A nanobody against a phage minor tail protein

The surface this nanobody covers is a patch of beta strands bordered by helix and loops, where aromatic and aliphatic side chains lie among acidic and basic ones. It belongs to a minor tail protein from an unclassified Caudoviricetes phage, and the sequence may represent just one domain.

Target: MRQYARGYLAFCVKVGSHFKELLEEKGALREYNAETGADLGYLEAGSYGNQELFITTYCESAEPLEPKPVDVADFTEERMAVWRGQIQRFLRQAEIPPVNAIGFRIIADLDN

Starting nanobody: QVQLVESGGGLVQAGGSLRLSCAASGRTSSRFLMGWFRQAPGKEREIVGAISWSSGRTYYADSVRGRVTISRDYAQNTVYLQMNSLKPEDTAVYYCAAGQYYGYGKRVKESTFDYWGQGTQVTVSS

Modelled complex:
Amino acid sequence: MRQYARGYLAFCVKVGSHFKELLEEKGALREYNAETGADLGYLEAGSYGNQELFITTYCESAEPLEPKPVDVADFTEERMAVWRGQIQRFLRQAEIPPVNAIGFRIIADLDN
Amino acid sequence: QVQLVESGGGLVQAGGSLRLSCAASGRTSSRFLMGWFRQAPGKEREIVGAISWSSGRTYYADSVRGRVTISRDYAQNTVYLQMNSLKPEDTAVYYCAAGQYYGYGKRVKESTFDYWGQGTQVTVSS
Repeated sequence: MRQYARGYLAFCVKVGSHFKELLEEKGALREYNAETGADLGYLEAGSYGNQELFITTYCESAEPLEPKPVDVADFTEERMAVWRGQIQRFLRQAEIPPVNAIGFRIIADLDN
Repeated sequence: QVQLVESGGGLVQAGGSLRLSCAASGRTSSRFLMGWFRQAPGKEREIVGAISWSSGRTYYADSVRGRVTISRDYAQNTVYLQMNSLKPEDTAVYYCAAGQYYGYGKRVKESTFDYWGQGTQVTVSS
């Protein structure tokens, strides 16, 4: 493993980890983004042997000792409403039930 | 459409170093992942490593860990593979590859890559 630790700030929703293969490259996300012009992604994060899976719109990361600037002015209600709608539509089309509410989260990842 | 051109291959003695370059042209995106693969005669093609275009995050296969470094030049749309402490087992055709990657996960598969260069031969003599 080449990663040590990483923190994320993501506008996202948690989904069941068994959906990982559906979300991998060239799958449902690629088709959805091409159709709609969205830029959805997925994030797998957690500790060794216990990973969680998220569908994201905004996603920024930092490694230890490498802080990343974030301009909170970019997080307008209008933009967040667009992001929420994009995630909601994707979940419906892919038949993926959300585990929690759509919104911003700080997520820690301890391995790669 | 993305075109990839490798350069820098050649003959080098064991213990030596070599830097490969891959210039990309055409349409790129923030979701681009660029990587290096290699294929020795009679063996399956294997990943050497990759770099995310937007974040600069790198991945290296265990077989080369500690001996290679992947870096990028944003202005030139170029990715480099620096290889040190070369062994005869590193002899292979090295391919640059690129594709769109929608995950922030830890594993990168060959199927991620849609575009491939022509390959450049690296030969490490004993």

Residues are numbered sequentially along each chain, without an antibody numbering scheme. All structures are predicted, and each effect comes from comparing modelled interfaces rather than from measurement. Every mutation is in the nanobody, and every variant is made from and compared with the baseline, the best design so far.

Problem. What follows from R31->E/R107->S, in CDR1 and CDR3?

Solution. The calculation disfavors the pair. In the baseline, binder R31 forms a salt bridge with target D39 and hydrogen bonds to the backbone of target D39 and L40, while binder R107 has no lasting contact. The variant cannot be placed reliably. Glutamate facing aspartate is a plausible cause, though the mutations are not separated.

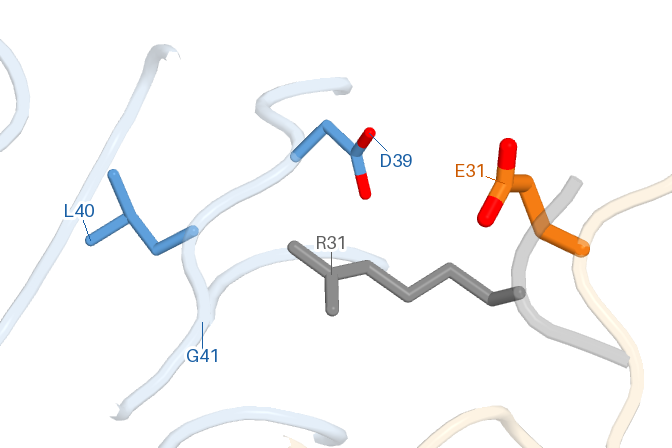
R31->E overlaid on the baseline pose near target D39, L40 and G41, with the old side chain gray, the new one orange and target residues blue. Here and below, any dashes link polar atoms that lie close in one sampled model; the description keeps to bonds found in a majority of the models.

Problem. How does Y102->R, in CDR3, fare?

Solution. It is computed to be unfavorable. Binder Y102 rests against target L29 and R30, and its backbone hydrogen bonds with that of target Y42. Arginine leaves the binding mode uncertain, perhaps because it replaces a flat ring with a positive charge near target R30.

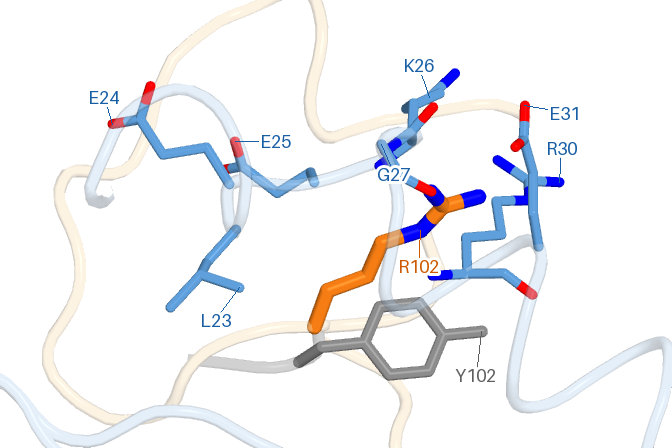
Y102->R overlaid on the baseline pose, with target E24, K26 and R30.

Problem. What does R31->L do?

Solution. Leucine is disfavored, and no dependable complex emerges. It offers nonpolar bulk but cannot reproduce arginine's salt bridge to target D39 or its side-chain hydrogen bonds, which suggests that bulk alone is insufficient here.

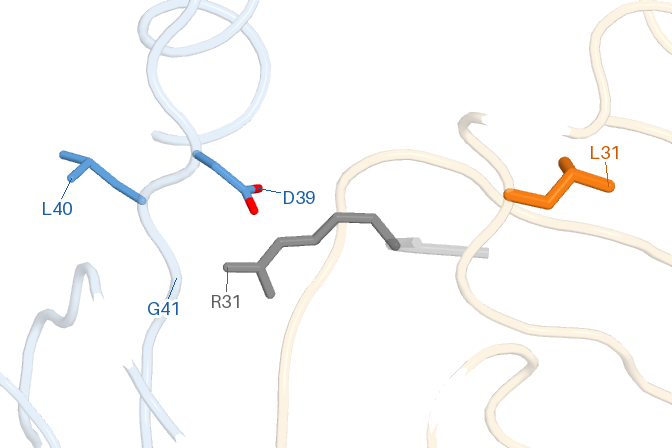
R31->L overlaid on the baseline pose beside target D39, L40 and G41.

Problem. What happens with T58->V, in CDR2, together with Y102->R?

Solution. This combination is computed to be unfavorable, with no trustworthy placement. Binder T58 has no regular partner on the target. Since Y102->R is disfavored by itself, little can be learned about valine, except that it does not rescue the variant.

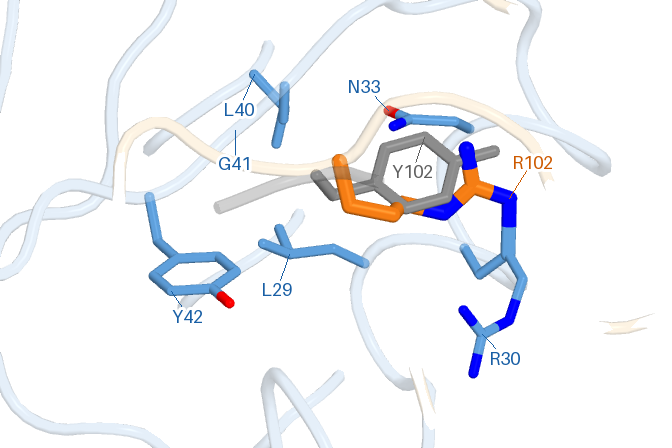
Y102->R with target L29, R30, N33 and Y42.

Problem. How does R31->N/K106->G, in CDR1 and CDR3, compare?

Solution. The calculation disfavors it and finds no clear binding mode. Binder K106 normally forms a salt bridge with target D109, hydrogen bonds to target Q51 and lies against target D111. The variant strips positive charge from two acidic sites, and either loss could be responsible.

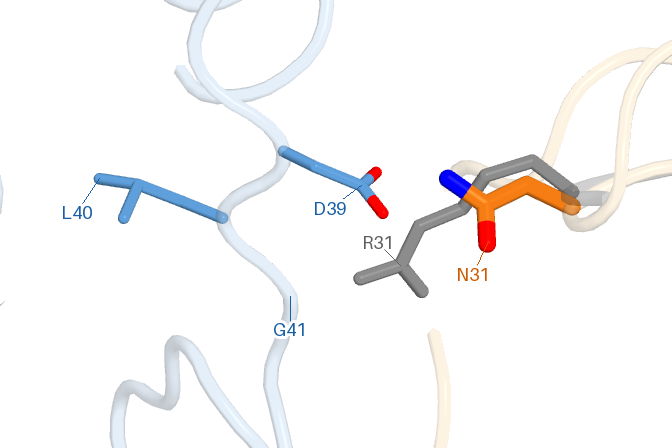
R31->N overlaid on the baseline pose near target D39, L40 and G41.

Problem. What comes of Y102->D/Y104->L, both in CDR3?

Solution. The result is unfavorable, and the modelled arrangement is unreliable. Binder Y104 ordinarily covers target G41, Y42, L43 and C59, and like Y102 it pairs its backbone with target Y42. Removing both rings probably costs much of the nonpolar contact, although their shares are unknown.

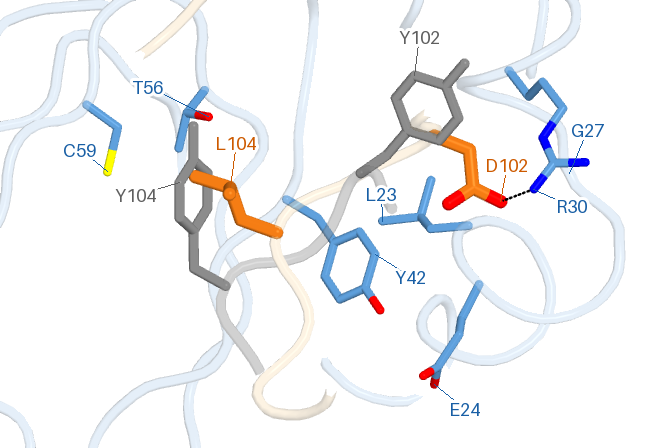
Y102->D/Y104->L with target R30, Y42, T56 and C59.

Problem. What is the effect of R31->D?

Solution. Aspartate is disfavored by the calculation and gives no settled pose. It would put a negative charge near target D39. Because neutral leucine is also disfavored, the likely common cause is the loss of arginine's interactions, with repulsion a possible extra cost.

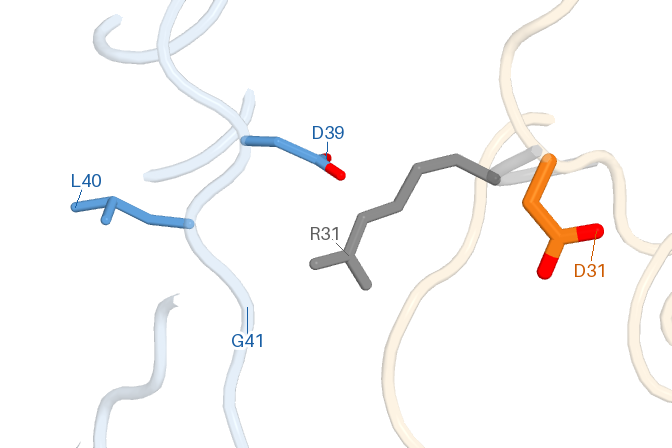
R31->D overlaid on the baseline pose beside target D39, L40 and G41.

Problem. How does Y101->F, in CDR3, turn out?

Solution. It is computed to be unfavorable, leaving the placement in doubt. Binder Y101 only grazes target Y42, and phenylalanine lacks just its hydroxyl. The contacts do not explain this result.

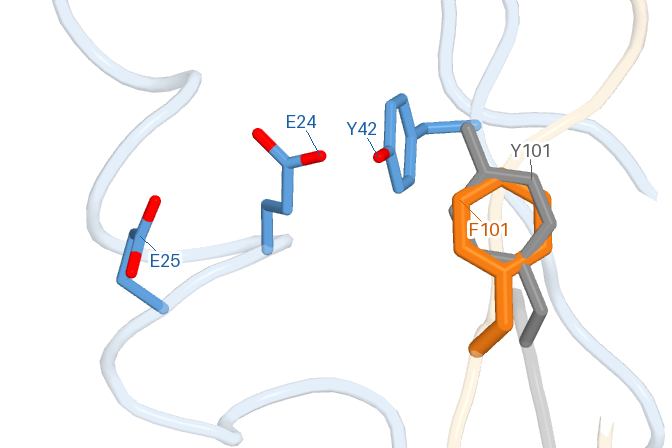
Y101->F with target E24, E25 and Y42.

Problem. What does R57->N/T58->A, in CDR2, bring?

Solution. The calculation strongly favors it. Binder R57 sits close to the similarly charged target R6. Neutral N57 instead nestles against R6 and hydrogen bonds to target S61, while the backbone of binder A58 gains a hydrogen bond to R6. The nanobody repositions, and its Y104 now touches and hydrogen bonds to target T56. Lost are the bonds from binder R31 to the target L40 backbone, between the backbones of binder Y104 and target Y42, and from binder K109 to target E24. Relief of repulsion is a reasonable explanation, but neither mutation is tested alone. This variant becomes the baseline, carrying both forward.

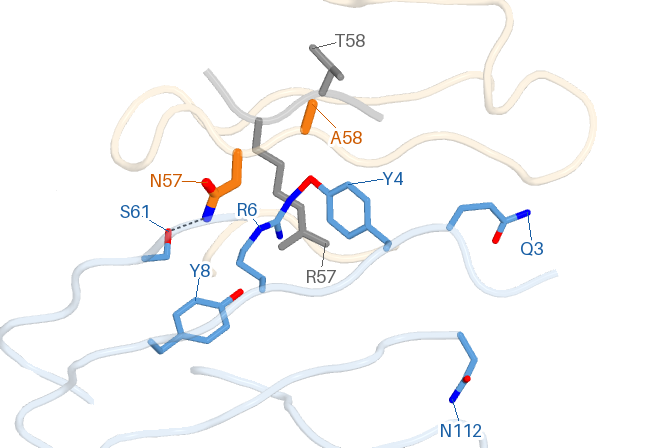
R57->N/T58->A with target Y4, R6, Y8 and S61.

Problem. What follows from S111->L, in CDR3?

Solution. Leucine is strongly disfavored, and the complex is no longer well defined. Binder S111 only brushes target K26, so lost contacts explain little. A larger, nonpolar side chain may suit this charged edge poorly.

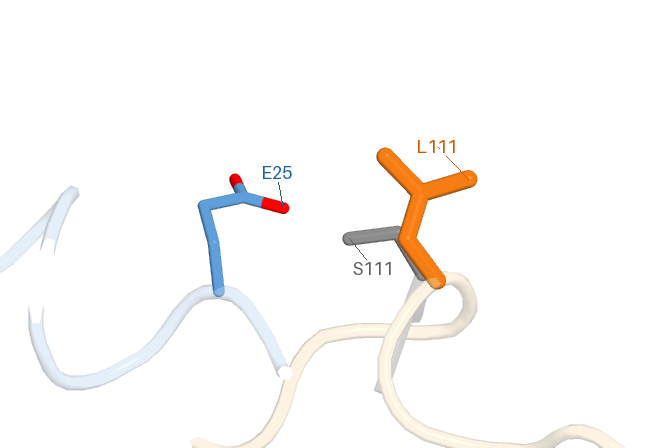
S111->L with target E25.

Problem. How does Y104->T/K106->F, in CDR3, fare?

Solution. The pair is computed to be highly unfavorable. Binder Y104 spans target Y8, G41, Y42, L43, T56 and C59, whereas the smaller T104 only touches C59 and hydrogen bonds to the Y42 backbone. Binder K106 engages target E44, Q51, D109 and D111, but F106 gives these up and leans on target R6. As the nanobody moves, its N57 and G105 lose their contacts with R6. New contacts from binder R107 to target E44 and Q51, and from binder R31 to target L40, apparently cannot compensate. Either mutation could account for the decline.

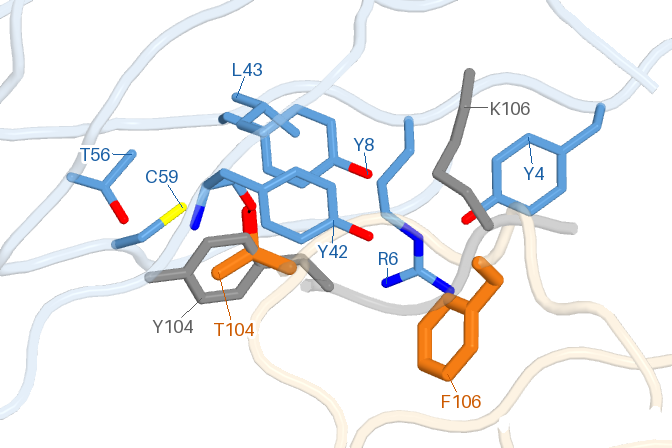
Y104->T/K106->F with target R6, Y8, Y42, T56 and C59.

Problem. What happens with Y101->P/G103->S, in CDR3?

Solution. The calculation heavily disfavors it and yields no credible pose. Both original residues make only glancing contact with target Y42. Adding proline and removing glycine each restrict the backbone, so the loop may no longer present binder Y102 and Y104 properly.

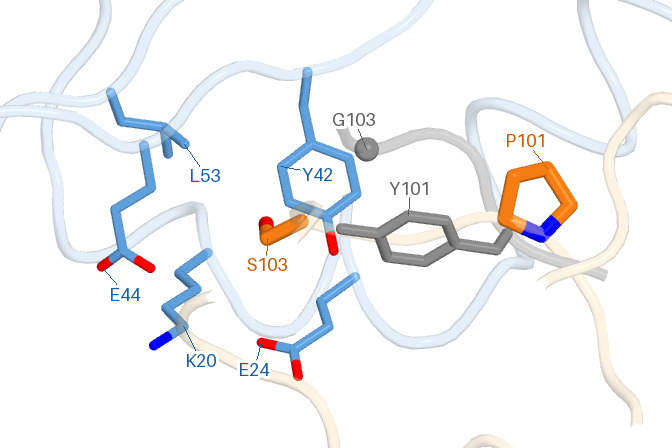
Y101->P/G103->S overlaid on the baseline pose, with target E24, Y42 and E44.

Problem. What comes of V108->I/D114->Y, in CDR3?

Solution. This variant is strongly disfavored, with an uncertain placement. Binder V108 skims target E24 and Y42, and binder D114 forms a salt bridge with target K26. Both replacements are larger, so crowding is possible, but the cause cannot be assigned to either.

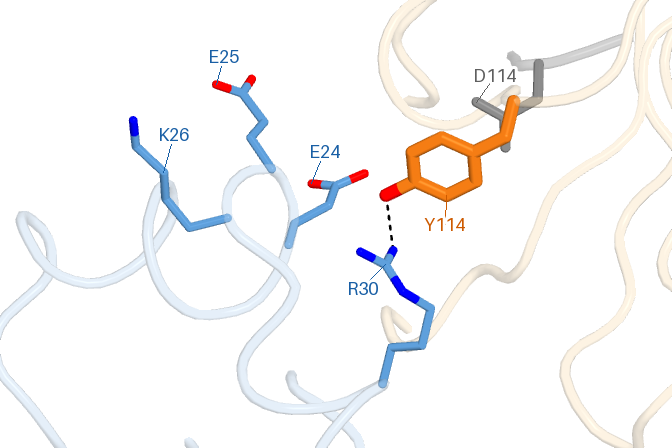
D114->Y with target E24, E25, K26 and R30.

Problem. What does D114->N do by itself?

Solution. It is computed to be favorable. Binder N114 gives up the salt bridge with target K26 and finds no lasting partner. Elsewhere, binder K106 trades its salt bridge and close contact with target D111 for a hydrogen bond to that residue's backbone. These changes do not readily explain the gain, but they suggest the K26 bridge is dispensable and is unlikely to account for the previous result. D114->N joins the baseline.

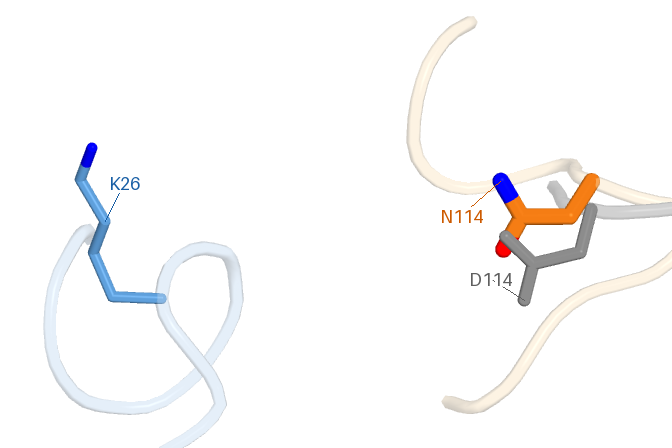
D114->N with target K26.

Problem. How does Y102->R fare on this baseline?

Solution. The calculation disfavors it by a wide margin, and no reliable complex forms. Binder Y102 now lies against target L29, R30 and Y42, with backbone hydrogen bonds to target E24 and Y42. Arginine could in principle keep the backbone bonds, so the fit of the ring probably matters.

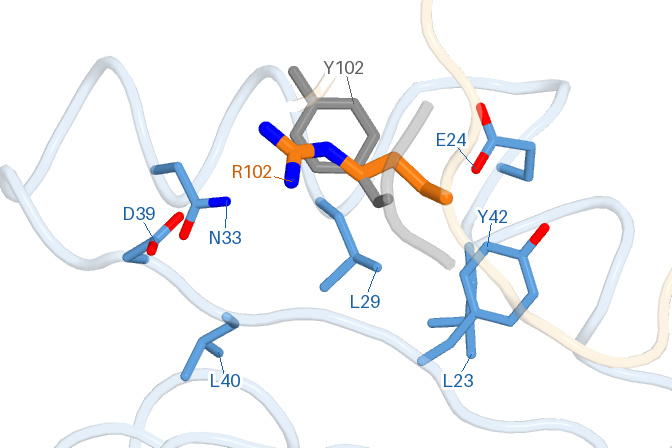
Y102->R overlaid on the baseline pose, with target E24, L29, N33 and Y42.

Problem. What is the effect of G103->Y, in CDR3?

Solution. Tyrosine is computed to be very unfavorable and leaves the pose unresolved. Binder G103 has only slight contact with target E24 and Y42. Lying between two interface tyrosines, it may supply clearance or a backbone shape that larger residues cannot.

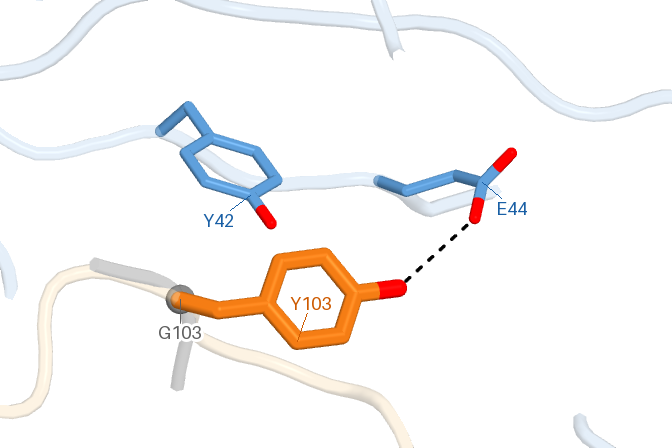
G103->Y with target Y42 and E44.

Problem. How does Y102->F/G103->P turn out?

Solution. It is strongly disfavored, with no dependable binding mode. Phenylalanine keeps the ring that meets target L29, R30 and Y42, while proline stiffens the adjacent backbone. Every variant replacing binder G103 is disfavored, which casts suspicion on proline, but a role for the Y102 hydroxyl remains possible.

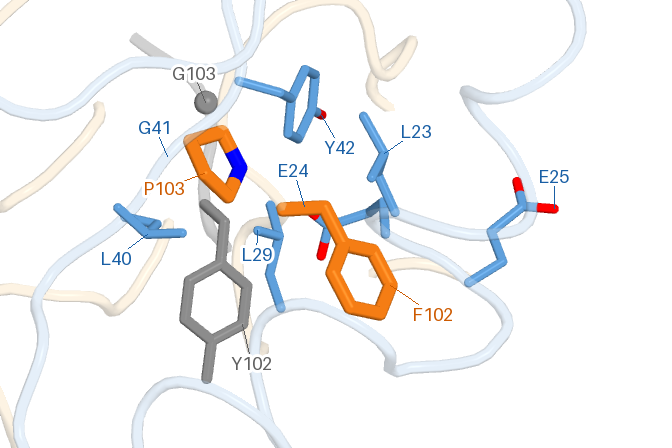
Y102->F/G103->P overlaid on the baseline pose, with target E24, L29 and Y42.

The best design overall carries R57->N/T58->A/D114->N. The calculation favors it greatly over the start, although its predicted interface is only moderately confident and real binding is untested.

Final nanobody: QVQLVESGGGLVQAGGSLRLSCAASGRTSSRFLMGWFRQAPGKEREIVGAISWSSGNAYYADSVRGRVTISRDYAQNTVYLQMNSLKPEDTAVYYCAAGQYYGYGKRVKESTFNYWGQGTQVTVSS

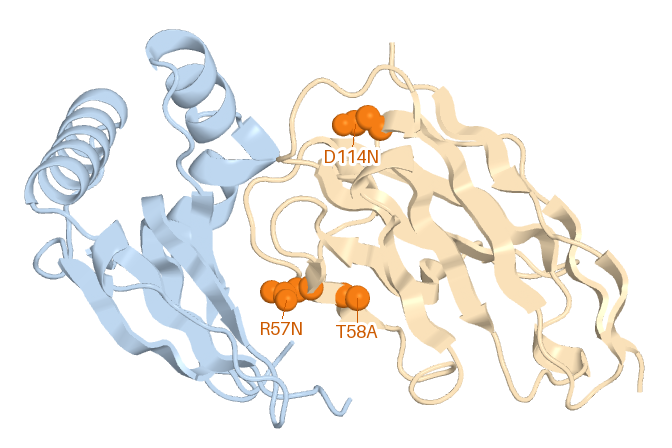
The final complex, with the target pale blue, the binder pale orange and the side chains that differ from the start as orange spheres.

For this target, the predictions favor a CDR3 with tyrosine at binder position 102, against target L29, R30 and Y42, and at 104, across target Y42, L43, T56 and C59, with glycine between them. Positive side chains meet the target's acids: binder R31 pairs with D39, K106 with D109 and K109 with E25. Support for R31 includes single mutations, whereas Y104 and K106 are changed only in combinations and K109 is never varied.

Near target R6, the calculation prefers neutral N57 together with small A58 in the binder, and it favors asparagine over aspartate at binder position 114. The predictions argue against positive charge facing target R6, acidic or nonpolar replacements for binder R31, arginine at 102, and added bulk at 103 or 111. They also favor keeping binder Y101, showing that even a residue with little target contact can be costly to change.